# Substitutions in a minibinder against a phage nuclease homolog

The target is a micrococcal nuclease (thermonuclease) homolog of family COG1525 from an uncultured Caudovirales phage, possibly one domain of a larger protein.

Target sequence: MKKLIKHLILVSAISYSAIATAASTPTWVSYNFPITRVVDGDTVEFAAAFLPAPLPKKLSLRIYGVDTPEKGGNAECPAEAVLAERATVFTTNAISSGKVTVINLMKWDKYGGRVIGDLFIDGRSLRESLIANGLAREYYGATKTSWCTQ

Starting design, an 81-residue helical minibinder: SEFDLDPRALSGEELAALARRLEARLRDPEYRQLARAAEEMAEFVEASERAGVRTELYSIIRAFAILILELLIEVVKEQEQ

Predicted structure:
């Protein structure tokens, strides 16, 4: 009879279940949300048709833990505004040339109906890519550093 | 406090119960509305779990319900500080 083979499989399954119970870890949302608009270098809009009324069916994703240059009239200098435009173009090009996008959700923003997290394009973090290209800086709520060279 | 828990470890049934408890404690009507939406999402998650069906949609709705409930826990804690 083949009962002994079934029991060996069961024992192996028990051994690996403890790894699957890593509680409190962030959950990756492995779903290719339609990106509907690039707002700026660190913010995109995506379709969220699964949300029940009265929640909006479109959400913004803000890239976590970064400071980016301010656009237009909010820029402290022309160089900052140029960097803001470059960051927007960078994010636009990354999304349009990418084949697979994955959203990593960290939290719901208290104000403004948006989520905070990261966007992975073909396995590369947008957060890390922006920082590596000088288009964003790590920022966790401390004093902001000027984007304007003296 | 009674909200020192991890929503990521909860079943859909437990998430729905959490949403109802938070709604009862929230003062702001907009946050109460958000709690009712999270309850609806958690009820979908519960139904999926009972049916033994865990699709991509299940994972998405569960993840977003959890994010909303984590926010609302923070709001209730601030109200009661």
């Amino acid at each position: 009879m083949k009962k002994l083979i079934k029991h060996l499989i069961l024992v192996s399954a028990i051994s690996y279940s403890a790894i699957a119970t890593a509680a409190s870890t962030p959950t990756w949302v492995s779903y290719n949300f339609p990106i509907t608009r690039v707002v700026d270098g660190d913010t995109v809009e995506f379709a969220a048709a699964f949300l029940p009324a009265p929640l909006p069916k479109k959400l913004s994703l803000r890239i976590y833990g970064v400071d980016t240059p301010e656009k237009g009239g909010n820029a402290e200098c022309p160089a900052e505004a140029v960097l803001a435009e470059r960051a927007t173009v960078f994010t636009t090009n990354a999304i349009s040339s990418g084949k697979v996008t994955v959203i990593n959700l960290m939290k719901w923003d208290k104000y403004g109906g948006r989520v905070i997290g990261d966007l992975f394009i073909d396995g590369r973090s947008l957060r890390e890519s922006l920082i590596a290209n000088g288009l964003a800086r790590e920022y966790y709520g401390a004093t902001k550093t000027s984007w304007c060279t003296q | 406090s009674e909200f020192d828990l991890d929503p990521r470890a909860l079943s859909g049934e437990e998430l729905a119960a959490l949403a109802r408890r938070l709604e009862a404690r929230l003062r702001d009507p907009e946050y109460r509305q958000l709690a009712r939406a999270a309850e609806e999402m958690a009820e979908f998650v519960e139904a999926s779990e009972r049916a033994g069906v865990r699709t991509e949609l299940y994972s998405i709705i569960r993840a977003f319900a959890i994010l909303i409930l984590e926010l609302l826990i923070e709001v209730v804690k601030e109200q009661e500080q």

The site is largely hydrophobic. Target strands supply V29, Y31, L59, L105 and W108, and loops add F33, K110 and the stretch from F50 to L55. Binder helix 2 lies against that stretch, while helix 3 crosses the strands. Structures and outcomes are computed rather than measured, with each effect obtained by comparing modelled interfaces.

## 1. D6T/M41S

The starting design is the first baseline. Its loop residue D6 grazes target A23 and S24, and M41 in helix 2 rests on target L51 and P52. Predicted binding is greatly reduced, and the binder cannot be placed reliably. Serine may be too short and polar to cover the target loop, although neither substitution is tested alone.

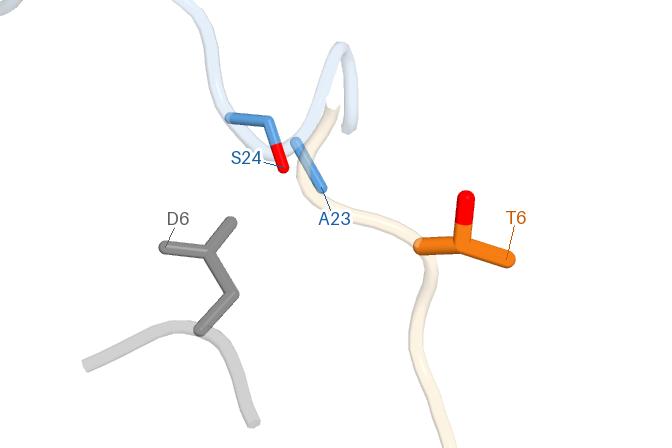
D6T overlaid on the baseline pose near target A23 and S24, with the old side chain gray, the new one orange and target residues blue. In every panel, a dashed line is a polar contact in that particular model; the text goes by what most predictions agree on, which may be fewer bonds.

## 2. F64M

F64 in helix 3 sits among target F33, F46, F50, L59, L105 and W108. The design scores far below the baseline and has no dependable pose. Methionine is also hydrophobic, so this pocket probably needs the bulk and flat face of a ring as well.

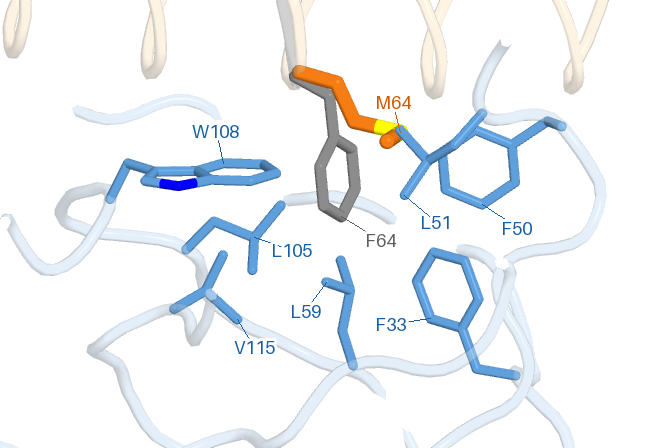
F64M overlaid on the baseline pose among target F33, F50, L59, L105 and W108.

## 3. Y31H/L71A

Binder Y31 only brushes target K110, while L71 lies against target W108 and K110. Predicted binding is improved, and both substitutions enter the baseline. H31 hydrogen-bonds to the K110 backbone, and A71 keeps the leucine's partners. Binder E74 gains a salt bridge to K110, V75 meets the same lysine, and E78 hydrogen-bonds to target Y111. Smaller side chains may let the helices settle around this loop, but the credit cannot be divided.

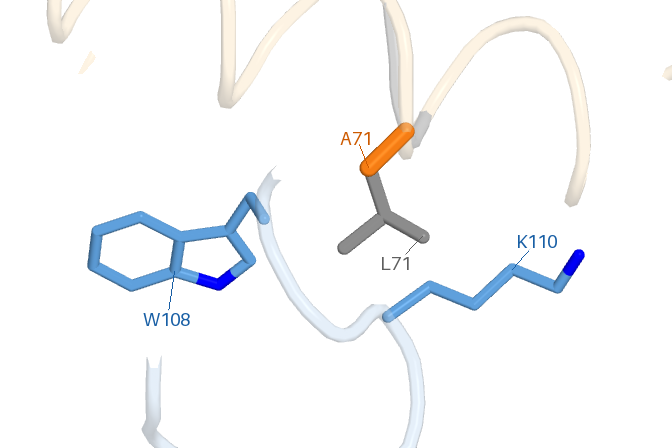
L71A beside target W108 and K110, with the old binder overlaid on the new pose.

## 4. A63T

A63 in helix 3 touches target V29 and Y31. Threonine is predicted to stabilize the complex and is carried forward. It retains that packing and hydrogen-bonds to target Y31, as binder S59 now also does. Its methyl and hydroxyl groups plausibly suit a surface that pairs a valine with a tyrosine.

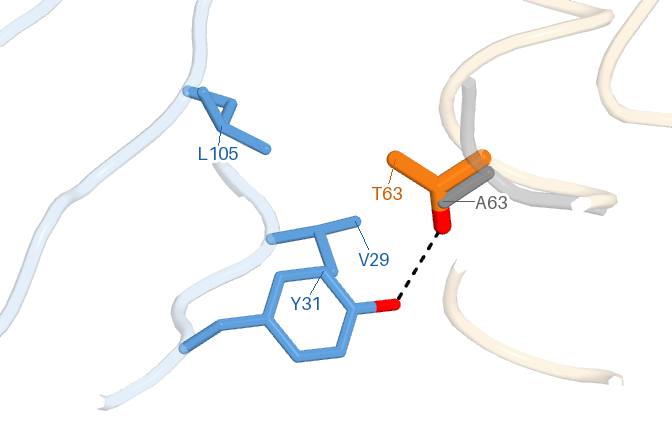
A63T with target V29, Y31 and L105.

## 5. E23D/T63A

E23 in helix 1 has no persistent target contact, whereas T63 touches target V29 and hydrogen-bonds to target Y31. This design is a poorer predicted binder. D23 stays out of the interface, A63 keeps only packing against the tyrosine, and the hydrogen bond gained by binder S59 disappears. As the mirror image of design 4, the reversion at 63 is the likely cause.

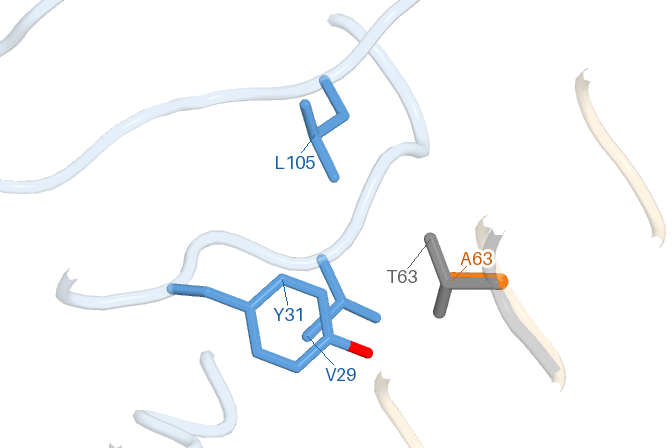
T63A with target V29, Y31 and L105.

## 6. M41Y

Binder M41 covers target L51 and P52. With tyrosine, the design is less likely to bind, by the model. Y41 keeps both partners, reaches target L55 and hydrogen-bonds to the P52 backbone. Although other contacts also form, binder Q33, L34 and F64 lose target P54, L55 and F46, respectively. The rigid ring may disturb the seating of helix 2 more than its hydrogen bond can repay.

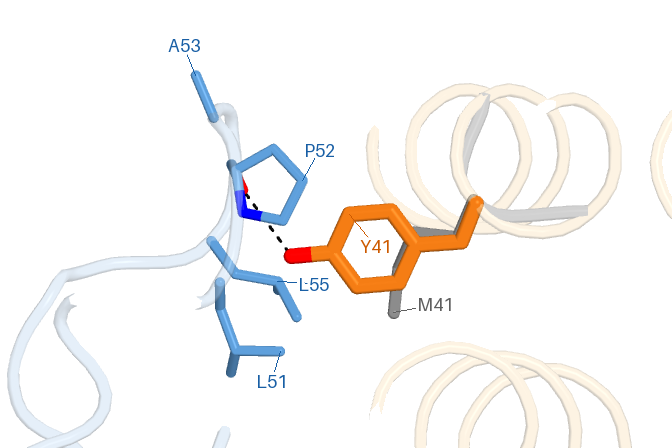
M41Y near target L51, P52 and L55, with the old binder overlaid on the new pose.

## 7. I61H

I61 in helix 3 leans on target F50. The design scores above the baseline and replaces it. H61 has only marginal contact with F50, binder A37 gains target P52, and binder F64 loses target F46. These contacts do not readily explain the gain; a polar residue may suit the margin of the hydrophobic patch better than isoleucine.

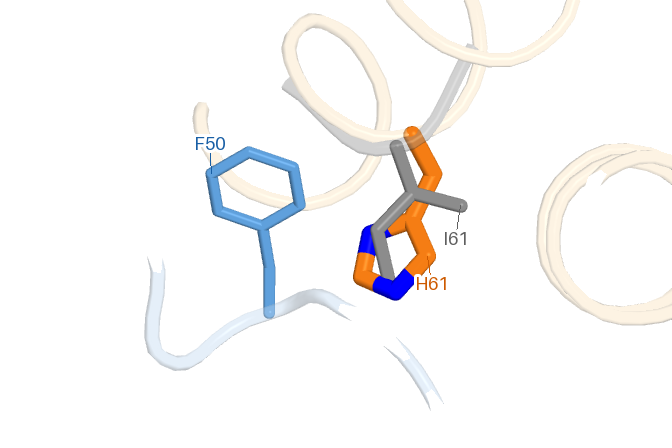
I61H beside target F50.

## 8. T63Y/L67R

Binder T63 engages target V29 and Y31, and L67 lies over target L105 and K107. The pair is predicted to destabilize the complex severely, leaving no credible pose. Tyrosine may be too large for position 63, and arginine would bring positive charge next to a leucine and a lysine. Either could be responsible.

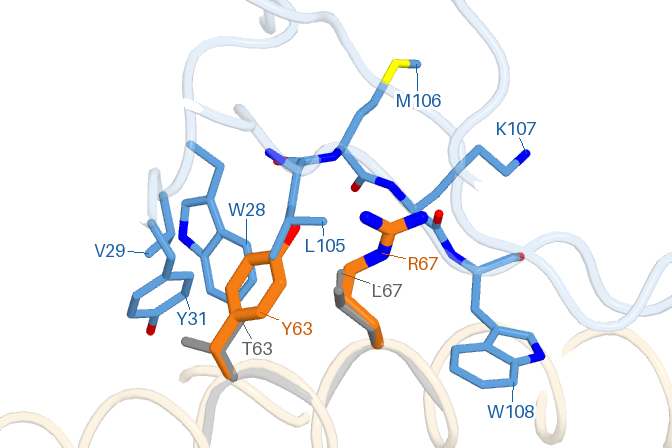
T63Y/L67R overlaid on the baseline pose near target V29, Y31, L105 and K107.

## 9. F64H

In the baseline, F64 nestles among target F33, F50, L59 and L105. Histidine makes a far poorer predicted binder. It keeps F50 and L105 and hydrogen-bonds to target W108, but loses F33 and L59. Farther along the helix, E74 loses its salt bridge to target K110 and E78 its hydrogen bond to target Y111. Together with F64M, this suggests that the pocket needs a side chain that is both aromatic and nonpolar.

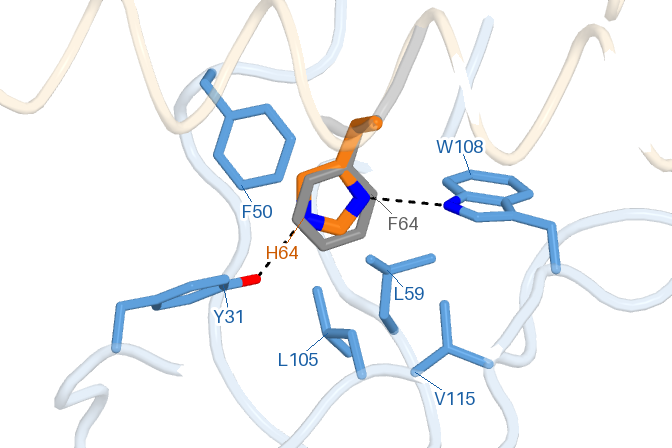
F64H among target F50, L59, L105 and W108, with the old binder overlaid on the new pose.

## 10. H61N

Binder H61 only skims target F50. Predicted binding is essentially unchanged, and histidine stays. N61 makes similarly faint contact, suggesting that the benefit of replacing isoleucine does not depend on the imidazole ring.

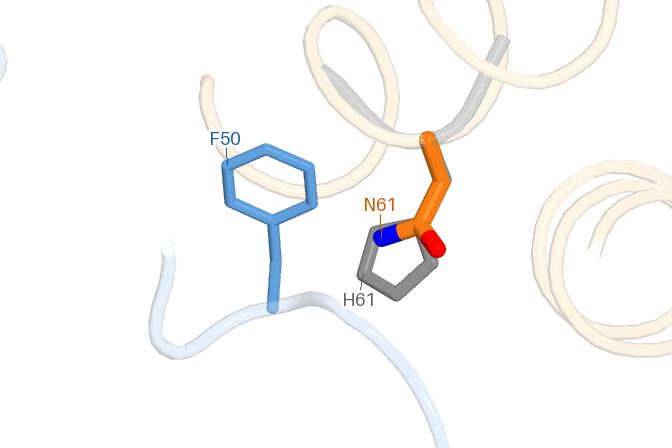
H61N beside target F50.

## 11. R8V

R8, in a binder loop, just reaches target M106. The design scores about level with the baseline and is not adopted. V8 rests on target P26 and the pose shifts: binder Q33 and M41 gain target L55 and F50, while H31 loses target Y111. These exchanges may offset one another.

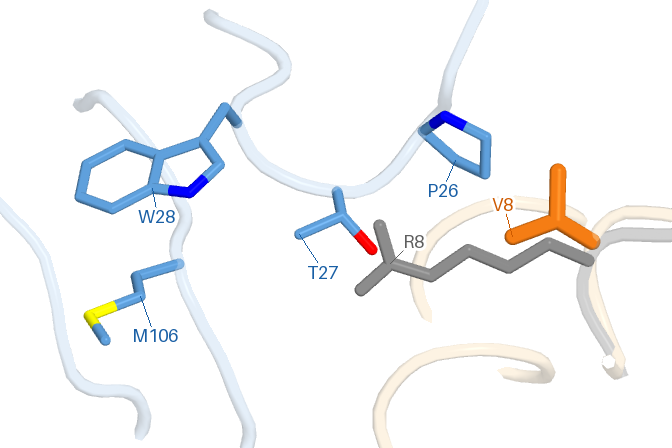
R8V with target P26, T27, W28 and M106.

## 12. M41Y/H61W

Binder M41 contacts target L51 and P52, and H61 grazes target F50. Predicted binding is sharply reduced. In a shifted pose, Y41 and W61 hydrogen-bond to the target backbone at P52 and F50, respectively, but binder L34 and A37 lose target L55, and A37 also loses P52. Two large rings probably crowd this loop. M41Y was unfavorable on an earlier baseline, so the share due to tryptophan is uncertain.

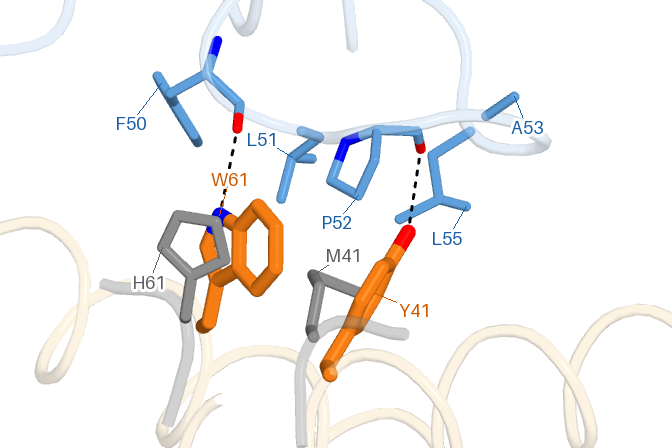
M41Y/H61W with target F50, L51, P52 and L55.

## 13. L34F/E78G

L34 in helix 2 spans target L55 and W108, while E78 forms a salt bridge with target K110 and a hydrogen bond with target Y111. By the model, this design is much less likely to bind, and no trustworthy pose emerges. Phenylalanine may overfill the leucine's space, while glycine removes the charge and tends to weaken helices. Their effects cannot be separated.

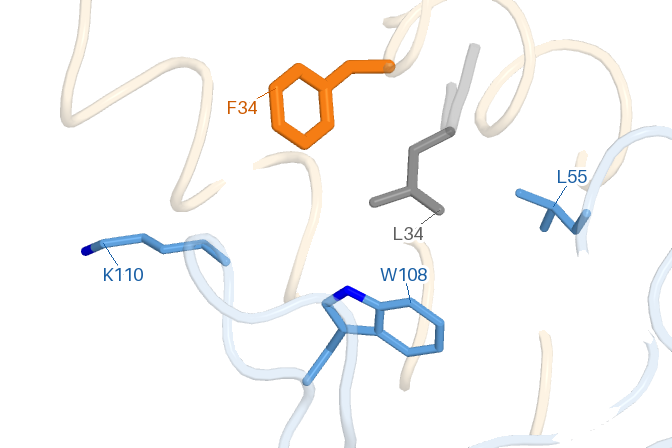
L34F overlaid on the baseline pose near target L55, W108 and K110.

## 14. H61Q

Binder H61 lies at the fringe of target F50. Glutamine leaves predicted binding about the same and is not kept. It too hardly meets F50, supporting the inference that several medium-sized polar residues serve here.

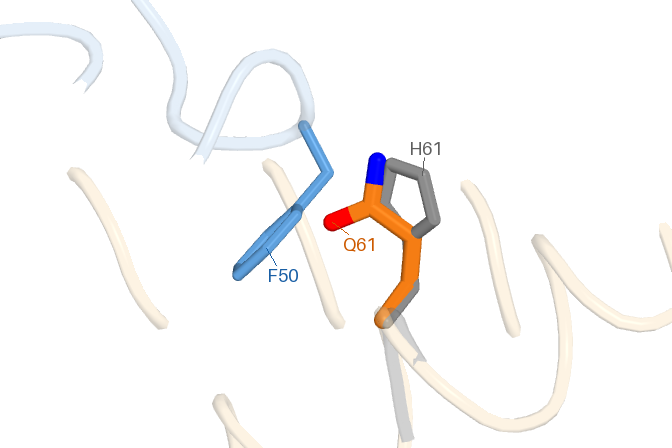
H61Q beside target F50.

## 15. I68L

I68 in helix 3 sits against target W108. The design is a comparable predicted binder, and the baseline stands. L68 preserves that contact; binder M41 gains target F50, while H31 and L34 lose target Y111 and W108. The tryptophan apparently accepts either branching pattern in an aliphatic partner of this size.

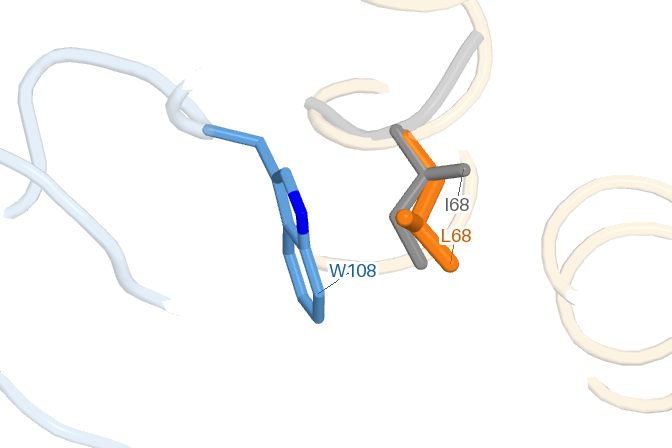
I68L beside target W108.

## 16. S59M

S59 in helix 3 hydrogen-bonds to target Y31 through both its backbone and its side chain. Predicted binding is effectively unchanged, so serine remains. M59 retains only the backbone bond, which implies that the serine hydroxyl contributes little.

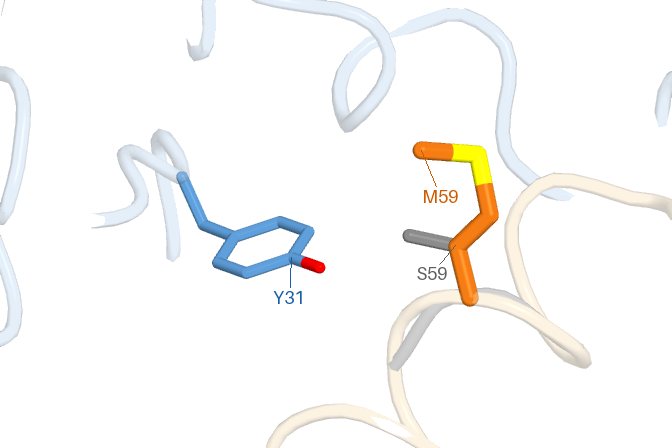
S59M beside target Y31, with the old binder overlaid on the new pose.

## 17. E39R

E39 in helix 2 makes no lasting contact with the target. The charge reversal scores on a par with the baseline and is not carried forward. R39 likewise finds no steady partner, which probably explains the tolerance.

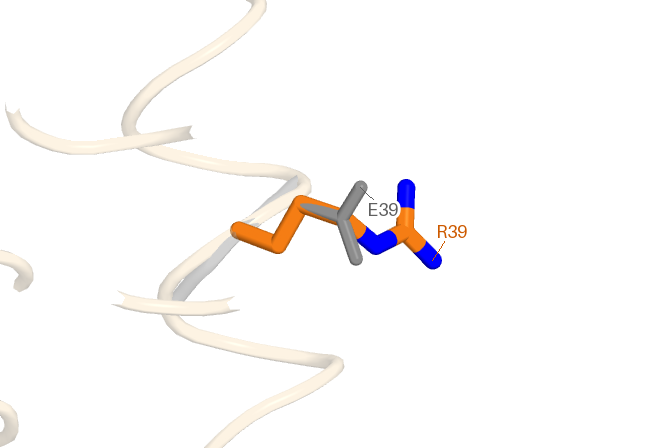
E39R with the old binder overlaid on the new pose and no target residue near enough to draw.

## 18. L67F

Binder L67 rests on target L105 and K107. Phenylalanine is predicted neither to stabilize nor to destabilize the complex appreciably, and leucine is retained. F67 keeps both partners and adds target M106, with further contacts appearing elsewhere. This surface seems to have room for a larger hydrophobic group without rewarding it.

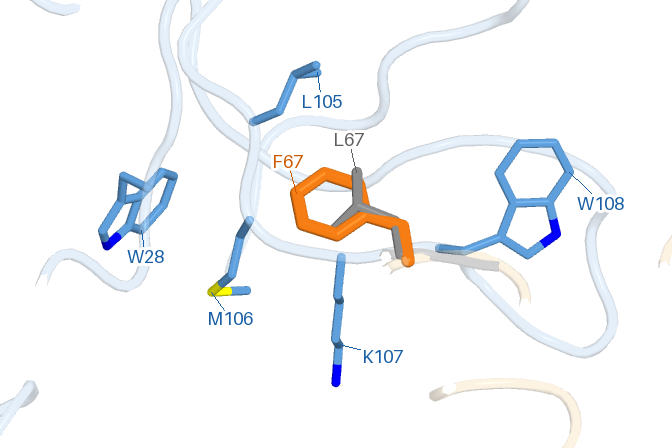
L67F with target L105, M106, K107 and W108.

## The final design and what the target favors

The best design overall is design 7, which carries Y31H/I61H/A63T/L71A. It is a far better predicted binder than the start, and its interface is modelled with confidence.

Final sequence: SEFDLDPRALSGEELAALARRLEARLRDPEHRQLARAAEEMAEFVEASERAGVRTELYSIHRTFAILILEALIEVVKEQEQ

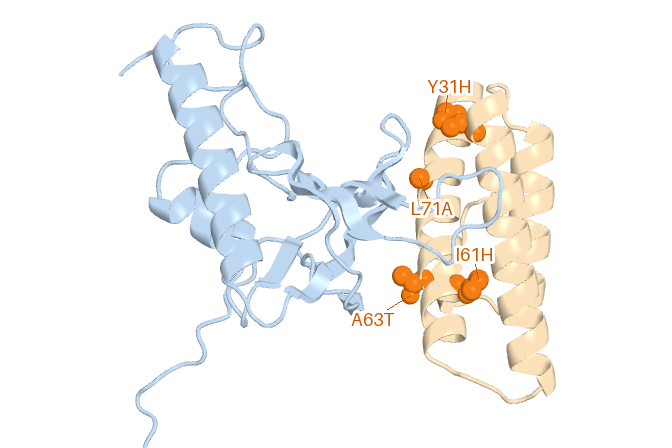
The final complex, with the target pale blue, the binder pale orange and the side chains changed by Y31H/I61H/A63T/L71A as orange spheres.

The predictions favor a hydrophobic center on helix 3, built around phenylalanine at 64 in the pocket of target F33, F50, L59 and L105. Binder I60, L67 and I68 flank it, with phenylalanine tolerated at 67 and leucine at 68. Beside this center, threonine is favored at 63, where it both packs and hydrogen-bonds with target Y31, and a medium-sized polar residue is favored at 61.

On helix 2, binder L34, A37 and M41 provide nonpolar cover for target L51, P52 and L55. Around target K110 and Y111, the favored arrangement combines histidine at 31 with alanine at 71, supported by binder V75 and the acidic E74 and E78. Positions 8, 39 and 59 each tolerate the one substitution tried.

The predictions argue against methionine or histidine at 64, tyrosine at 41 and alanine at 63. D6T/M41S, T63Y/L67R, M41Y/H61W and L34F/E78G are strongly disfavored as pairs. Added bulk or an extra hydrogen bond is not enough to improve predicted binding, particularly when it displaces existing packing in the pocket or along the target loop.